Researcher: The surface this minibinder covers is an edge strand of a DUF4286 family protein from Alphaproteobacteria, along with the adjoining sheet face and a flanking helix.

The target sequence is: MKYARVINIELKSSQDLEIFYKKWEKWLPENMPKAVSRTLVRTSPNSTLMMAVYESEEIAESAREVVQKFFDLASEHMHDVVELHGEVMLD

The 92-residue starting binder is: SGEEESVEEALSRLVELVERLARREGIDKDEVIREMRRVVRRVRESRIRVRVIIPPDPEASDEDEALRLVRIFARVVVLSRFMERLQGRRRQ

A model of the two together, with the target as the first chain:
Amino acid sequence: MKYARVINIELKSSQDLEIFYKKWEKWLPENMPKAVSRTLVRTSPNSTLMMAVYESEEIAESAREVVQKFFDLASEHMHDVVELHGEVMLD
Amino acid sequence: SGEEESVEEALSRLVELVERLARREGIDKDEVIREMRRVVRRVRESRIRVRVIIPPDPEASDEDEALRLVRIFARVVVLSRFMERLQGRRRQ
């Protein structure tokens, strides 16, 4: 059963978002498990929305742990995070 | 590691802050609290799991923290509606 994750991040400033993205860009290929799809959108000068679909809940949970490590490394740029996840019923 | 909390834990903190601020300003808080509880109930009844990560800010005032939590709840409402549509819930 495919599993979706939606992550909305508020950064401290537009400059913090730029730095955050550069760190994420380097982190993703070396650390993240493969996703069915992953889309990152800049929703405001200080905000991003990431939508990811994984092949299973198990893979999605392993990805969450890796993302948490990244958040620890990038925390100085972040104001807060809202994370939602659940099963994909229709794709 | 960031501080992860449940929607229920975040709501409890927000209610306490809203009560303190409303008492100080002399305003009626009941409708605001009722709406916040409705959001939590909606999320609990959905298949959506919600987590919030709120790095602590020791310099934040009660007002700053309450506004932060209100913004977080507003985002939860909007995002859970989008998430439900991505999950293909077609009851319309």

How do they fit together?

Modeller: The structures are computer models, and the binding effects are predicted from them rather than measured. The binder's first strand extends the target's sheet, with R49, R51 and I53 making backbone hydrogen bonds to target H85, E83 and V81, respectively. Its third helix crosses the sheet face, where L79 and M83 cover a patch including target V6, V82 and L84, while binder R75 reaches target N8 and D80. Each trial is compared with the working design, the best one so far.

Researcher: What does the binder substitution P55M do?

Modeller: It is predicted to be helpful and enters the working design. In the loop after the binder's strand, proline only grazes target H79 and D80. Methionine rests against target S75, M78 and H79 and makes a backbone hydrogen bond with H79. Proline has no amide hydrogen to donate, so both backbone and side chain may contribute.

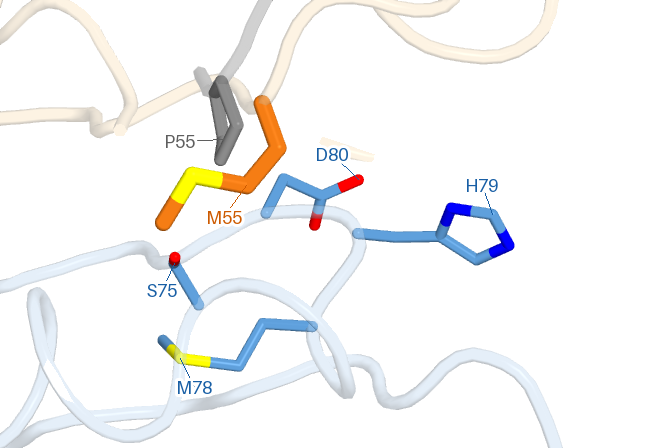
P55M with the old side chain in gray, the new one in orange, and target S75, M78, H79 and D80 in blue. Dashes in these pictures mark polar contacts in a single prediction; the description keeps to bonds found in a majority of the models.

Researcher: What about E25P, in another loop?

Modeller: The result is expected to be a stronger binder, so P25 is kept. Neither residue has a lasting target contact. Binder S1 now meets target D72, but that distant change offers no clear explanation.

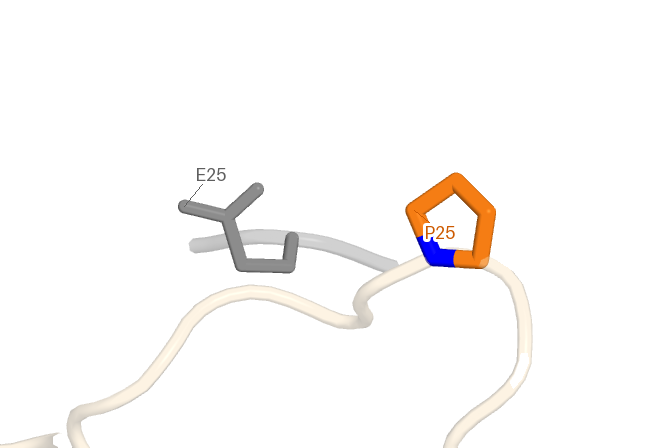
E25P, with the old binder laid onto the new pose and no target residue near enough to draw.

Researcher: And going back with M55P?

Modeller: That is predicted to be very harmful, and M55 stays. The backbone bond to target H79 disappears, along with the close fit against target S75, M78 and H79. Binder R49 also loses its salt bridges to target E57 and E61, suggesting that this loop helps seat the whole strand.

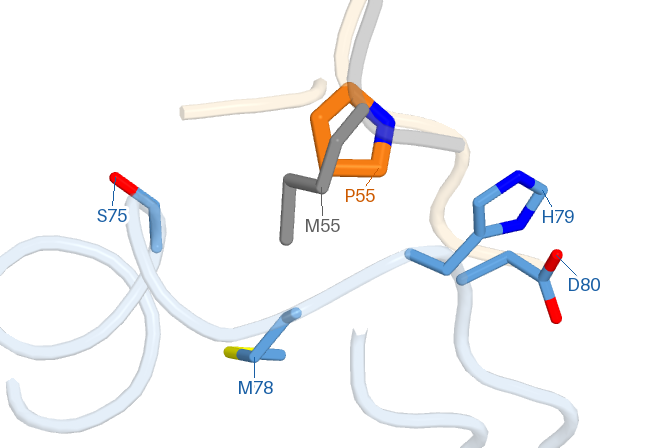
M55P beside target S75, M78, H79 and D80.

Researcher: How does R51H+I53G fare in the strand?

Modeller: It is expected to be a weaker binder and is set aside. Both positions keep their backbone bonds, and histidine removes a positive charge from beside target R64. Glycine, however, gives up isoleucine's contact with target F71 and V81. That lost nonpolar contact is the likelier cause, though the substitutions come together.

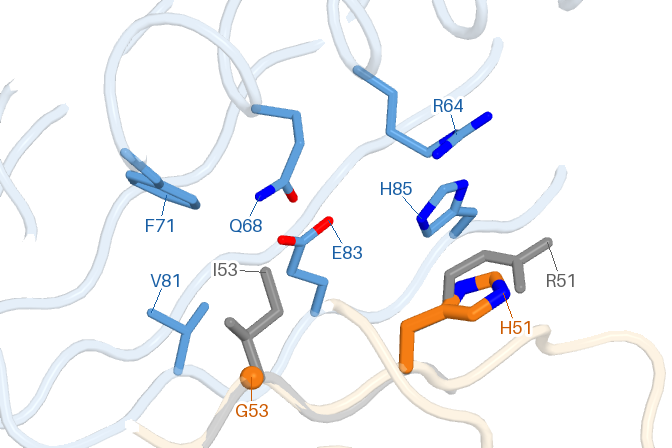
R51H+I53G with target R64, Q68, F71, V81, E83 and H85.

Researcher: What happens with V50H+R75F?

Modeller: The pair is predicted to be very harmful and is dropped. In the working design, V50 lies against target L84, while R75 hydrogen-bonds to target N8, forms a salt bridge with D80 and touches V82. The variant cannot be placed reliably, so its contacts are unknown. Phenylalanine cannot supply arginine's polar bonds, and histidine may suit a leucine neighbour poorly; either could matter.

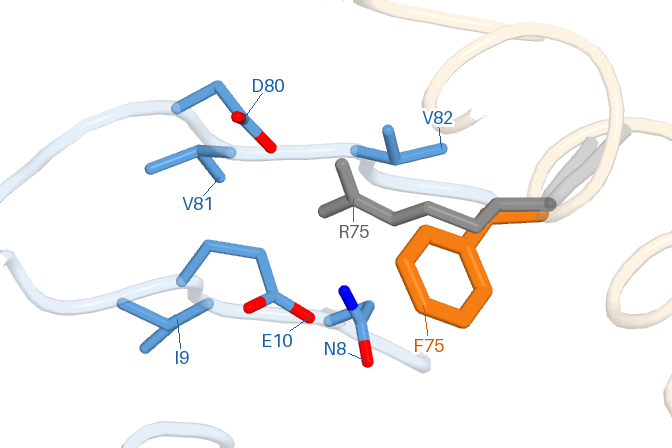
R75F with target N8, I9, E10, D80, V81 and V82.

Researcher: And G88R, just past the third helix?

Modeller: It is predicted to be harmless, with no real gain, and is not adopted. Glycine skims target M89 and arginine skims target L90, so neither engages much. Binder Q87 gains contact with target M89 to no evident benefit.

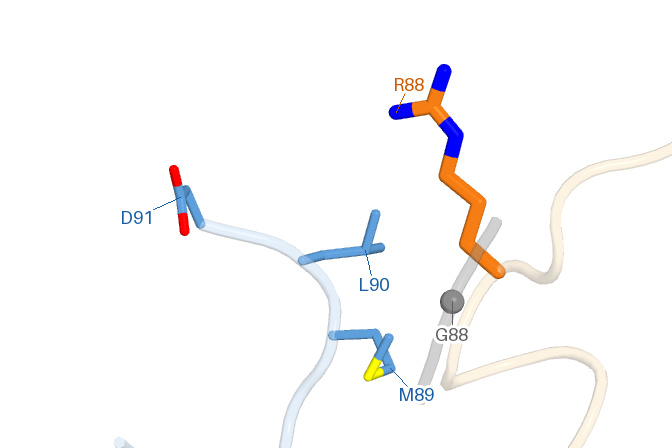
G88R near target M89, L90 and D91.

Researcher: What does S1R+R89K do at the binder's ends?

Modeller: This variant is expected to be a weaker binder and is not kept. S1 sits against target D72, whereas arginine only brushes D72 and S75 despite its complementary charge. Binder position 89 has no stable contact either way, which tentatively points to position 1.

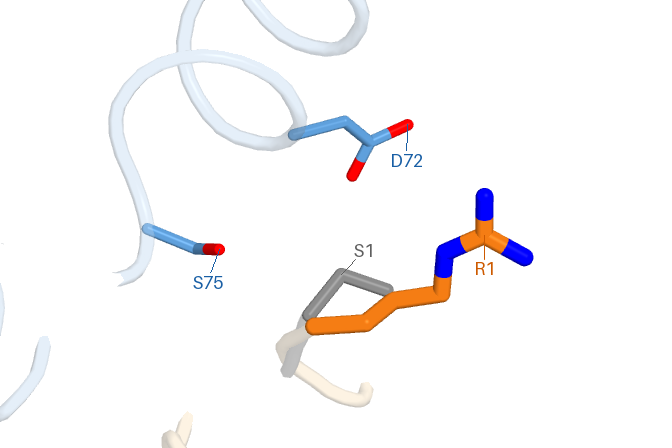
S1R near target D72 and S75.

Researcher: How about R51A+V76L?

Modeller: Binding is predicted to be about unchanged, so the working design stands. Alanine keeps the backbone bond to target E83 and removes the charge near target R64. In the helix, L76 reaches target V82 more fully than valine does. Binder I72 also gains contact with that residue, but R75 loses it, and binder R68 loses its bond to the target H79 backbone. Gains and losses may cancel.

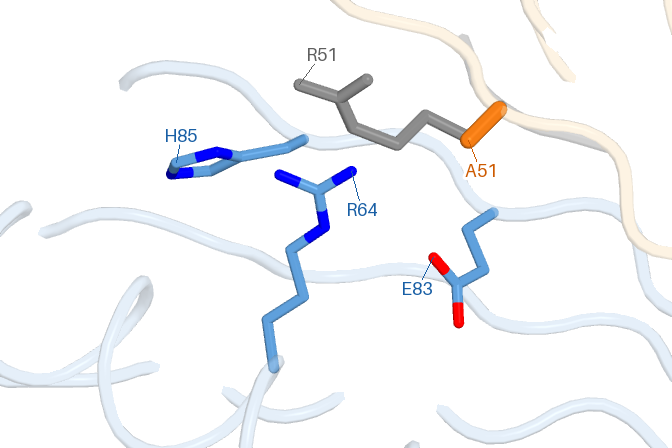
R51A with target R64, E83 and H85.

Researcher: What comes of R68M, in the third helix?

Modeller: It is predicted to be harmless, though it is not carried forward. Arginine forms a salt bridge with target D80 and a hydrogen bond to the target H79 backbone, while methionine hardly reaches D80. Those polar contacts seem dispensable, perhaps because binder R75 also pairs with target D80.

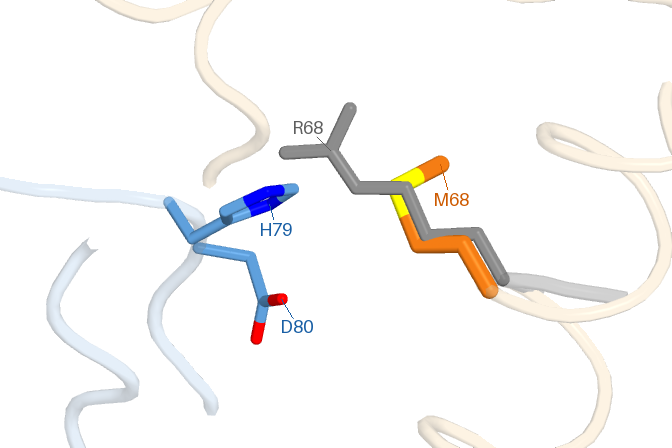
R68M beside target H79 and D80.

Researcher: And R49H+L79N?

Modeller: This is expected to be neither a stronger nor a weaker binder, and it is left out. H49 keeps the backbone pairing and contact with target H85 but loses arginine's links to target Y3, E57 and E61. N79 still touches target L84, without leucine's reach to target N8 and V82. The contacts do not explain why so much loss is tolerated.

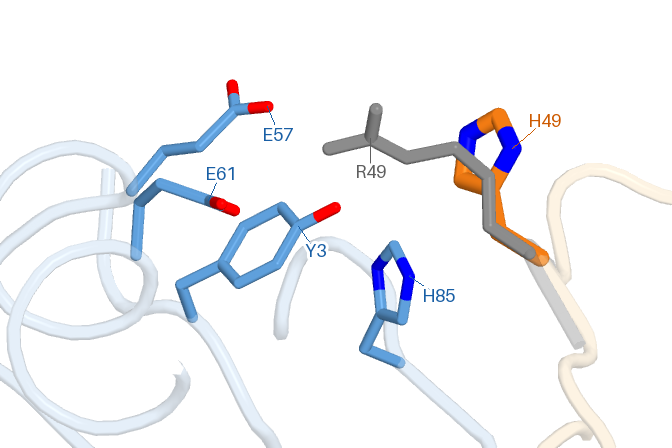
R49H with target Y3, E57, E61 and H85.

Researcher: What is the prediction for I53E+F82I?

Modeller: It is expected to be a much weaker binder and is discarded. E53 keeps its backbone bond and gains a hydrogen bond to target Q68, but gives up packing with target F71 and V81 and brings negative charge near target D72. In the helix, F82 covers target V6 and M51, whereas isoleucine merely grazes target L49. Both sites lose nonpolar contact, so either could be responsible.

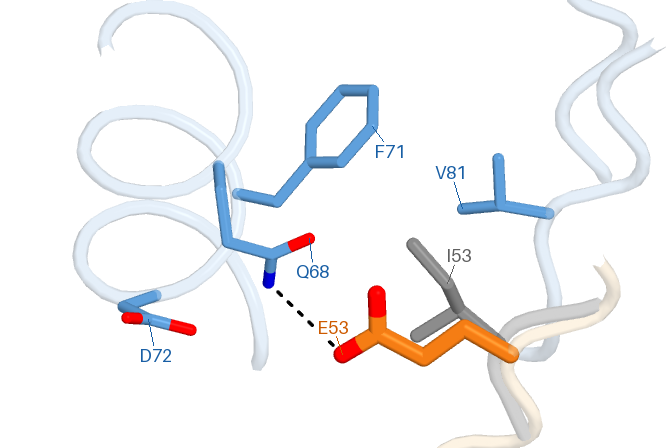
I53E with target Q68, F71, D72 and V81.

Researcher: How does the E4H+I54W trial turn out?

Modeller: The combination is predicted to be very harmful and is not retained. In the binder's opening loop, H4 loses glutamate's salt bridge to target R64, and nearby S1 leaves target D72. In the strand, tryptophan presses against target D80, which isoleucine scarcely meets. The lost charge pair or the added bulk may outweigh that new contact.

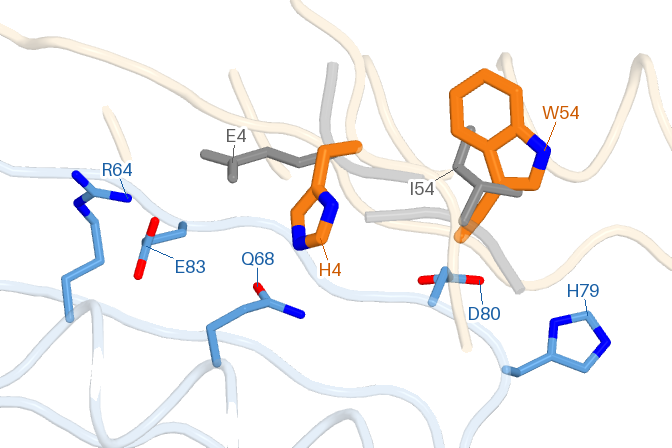
E4H+I54W with target R64, Q68, H79, D80 and E83.

Researcher: What about M55R?

Modeller: That is expected to be a much weaker binder, so methionine remains. Arginine still lies against target S75 and H79, but loses target M78 and the backbone bond to H79. Since arginine has an amide hydrogen, simply avoiding proline seems insufficient. Methionine's nonpolar fit may hold the backbone where it can pair.

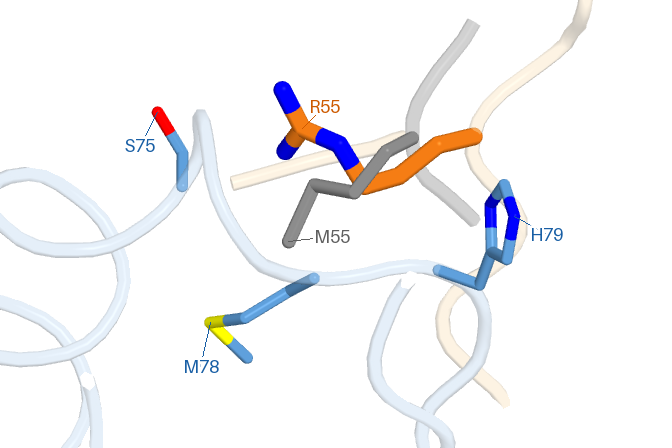
M55R beside target S75, M78 and H79.

Researcher: And E5L+M55P?

Modeller: Together they are predicted to be harmful, and neither is kept. Binder loop position 5 has no persistent target contact before or after. Proline does settle against target M78 and H79 here, but still lacks the H79 backbone bond and the contact with target S75, which probably accounts for the decline.

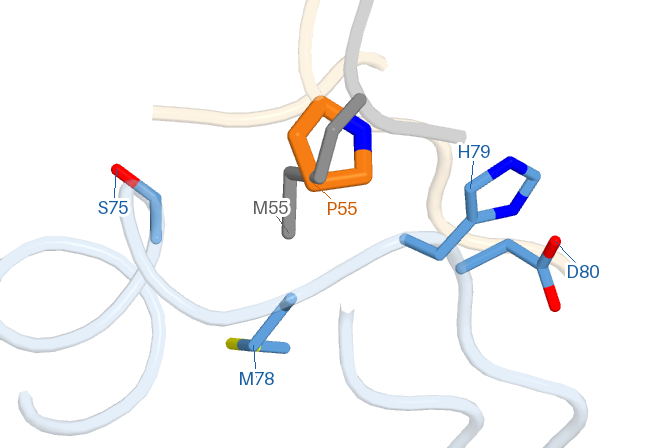
M55P with target S75, M78, H79 and D80.

Researcher: What does I53R+M55R give?

Modeller: It is predicted to be very harmful and is rejected. R53 preserves isoleucine's contacts with target F71 and V81, adding a hydrogen bond to target Q68 and a salt bridge to D72. R55 trades methionine's packing and strand pairing for a hydrogen bond to the target S75 backbone. M55R alone is predicted to be very harmful, so this says little about R53 except that it brings no rescue.

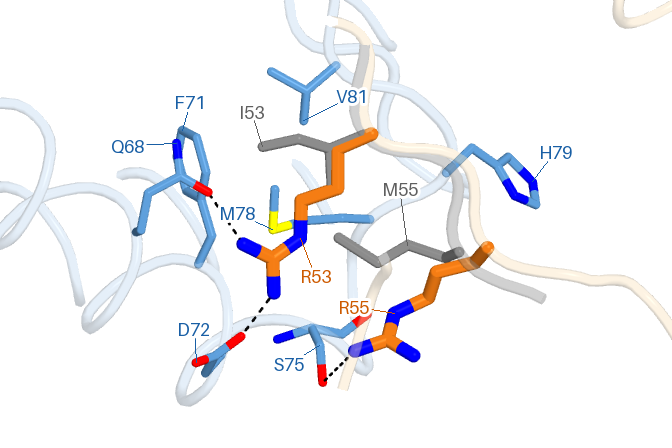
I53R+M55R with target Q68, F71, D72, S75, M78, H79 and V81.

Researcher: How about R51H+S80L?

Modeller: This is expected to be a stronger binder and becomes the working design. H51 keeps the backbone bond to target E83 without arginine's charge beside target R64. In the helix, L80 leans on target L84, which serine hardly reaches, and binder Q87 gains contact with target M89. Less repulsion and more nonpolar contact are both plausible reasons, but neither substitution is tried alone.

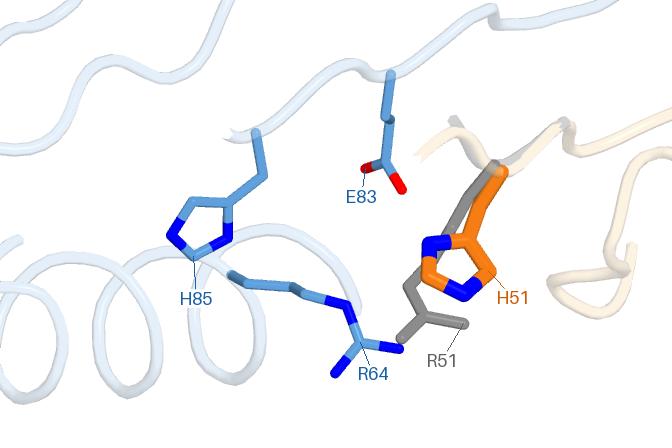
R51H beside target R64, E83 and H85.

Researcher: What does I54S do in the strand?

Modeller: It is predicted to be harmful, so I54 stays. Both residues only skim target H79 and D80, although binder R75 loses contact with target V82. The direct contacts explain little; isoleucine's preference for strand geometry may help hold its neighbours in place.

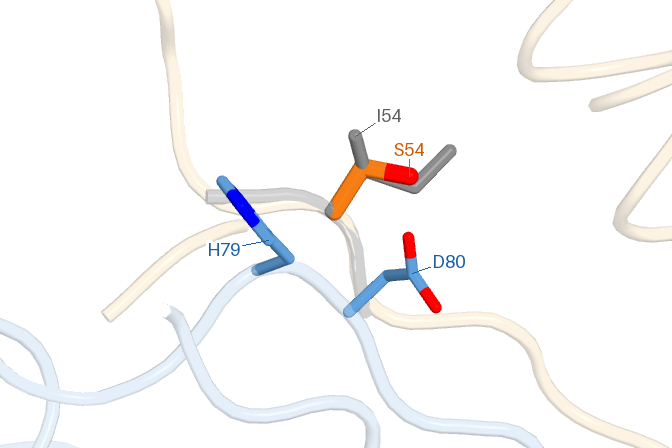
I54S near target H79 and D80.

Researcher: And A10V, in the first helix?

Modeller: The substitution is predicted to be helpful and joins the working design. Neither residue makes sustained contact with the target, so the interface does not explain the gain. Valine might improve the binder's internal packing.

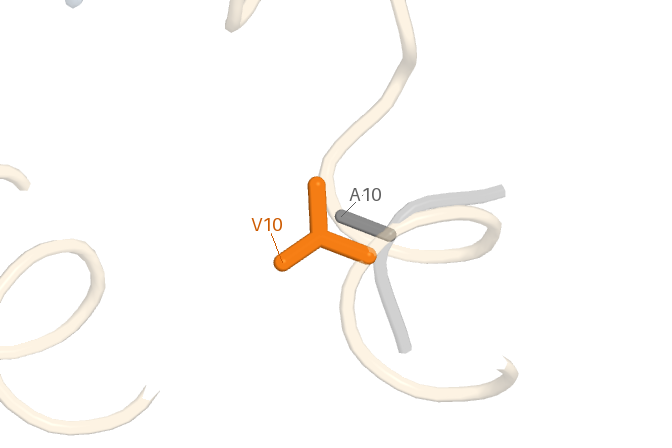
A10V, with no target residue near enough to draw.

Researcher: What about L86F, in the third helix?

Modeller: It is predicted to be harmless but no improvement, so L86 stays. Leucine rests on target M51, while phenylalanine only brushes target L90, and binder V50 loses contact with target L84. This end of the helix appears to tolerate some rearrangement.

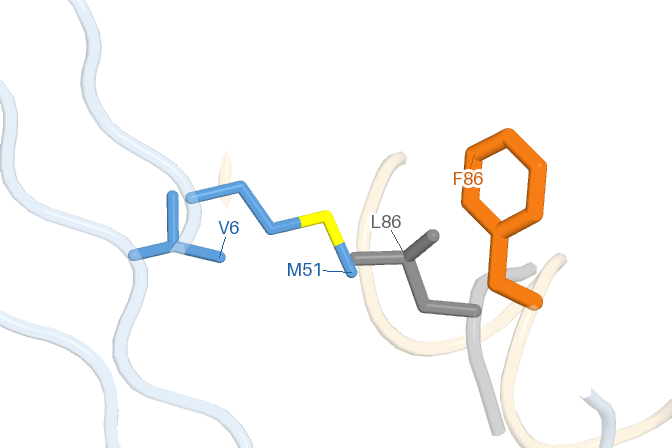
L86F with target V6 and M51.

Researcher: Which design is best overall?

Modeller: The one carrying A10V+E25P+R51H+P55M+S80L. It is expected to be a much stronger binder than the start, and its interface is modelled with confidence.

Its sequence is: SGEEESVEEVLSRLVELVERLARRPGIDKDEVIREMRRVVRRVRESRIRVHVIIMPDPEASDEDEALRLVRIFARVVVLLRFMERLQGRRRQ

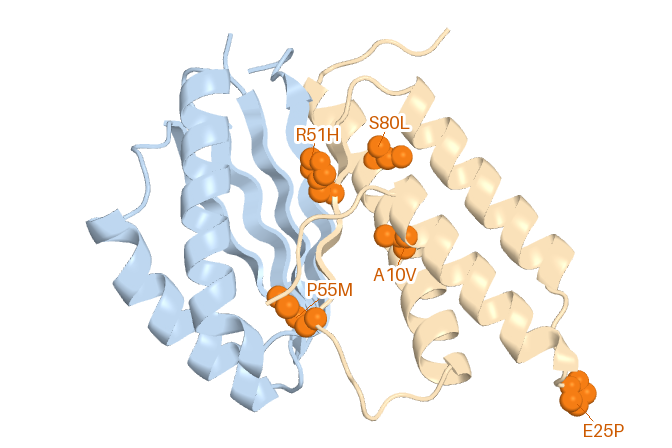
The final complex, with the target in pale blue, the binder in pale orange and side chains that differ from the start as orange spheres.

Researcher: So what does this target want from a binder?

Modeller: The predictions favor a strand that pairs along the target's edge, with binder positions 49, 51, 53 and 55 bonded to the backbones of target H85, E83, V81 and H79. The clearest preference is methionine at 55, fitted against target S75, M78 and H79, with proline and arginine both disfavored. Isoleucine is preferred to serine at binder position 54. Paired substitutions suggest, less firmly, a side chain at 53 that covers target F71 and V81, rather than glycine or glutamate, and a largely neutral residue at 51 beside target R64.

Across the sheet, the favored design uses nonpolar binder V50, F82 and M83 to cover target L84, V6 and M51. Binder L80 may add to this, though its contact is not evident in the final model. Binder R75 and E4 complement target D80 and R64, and each is replaced only in a pair predicted to be very harmful, so keeping them is prudent. The salt bridges of binder R49 and R68 appear more expendable, while V10 and P25 are favored without lasting target contact. Above all, the predictions argue against trading backbone pairing and close nonpolar fit for extra side-chain hydrogen bonds or salt bridges.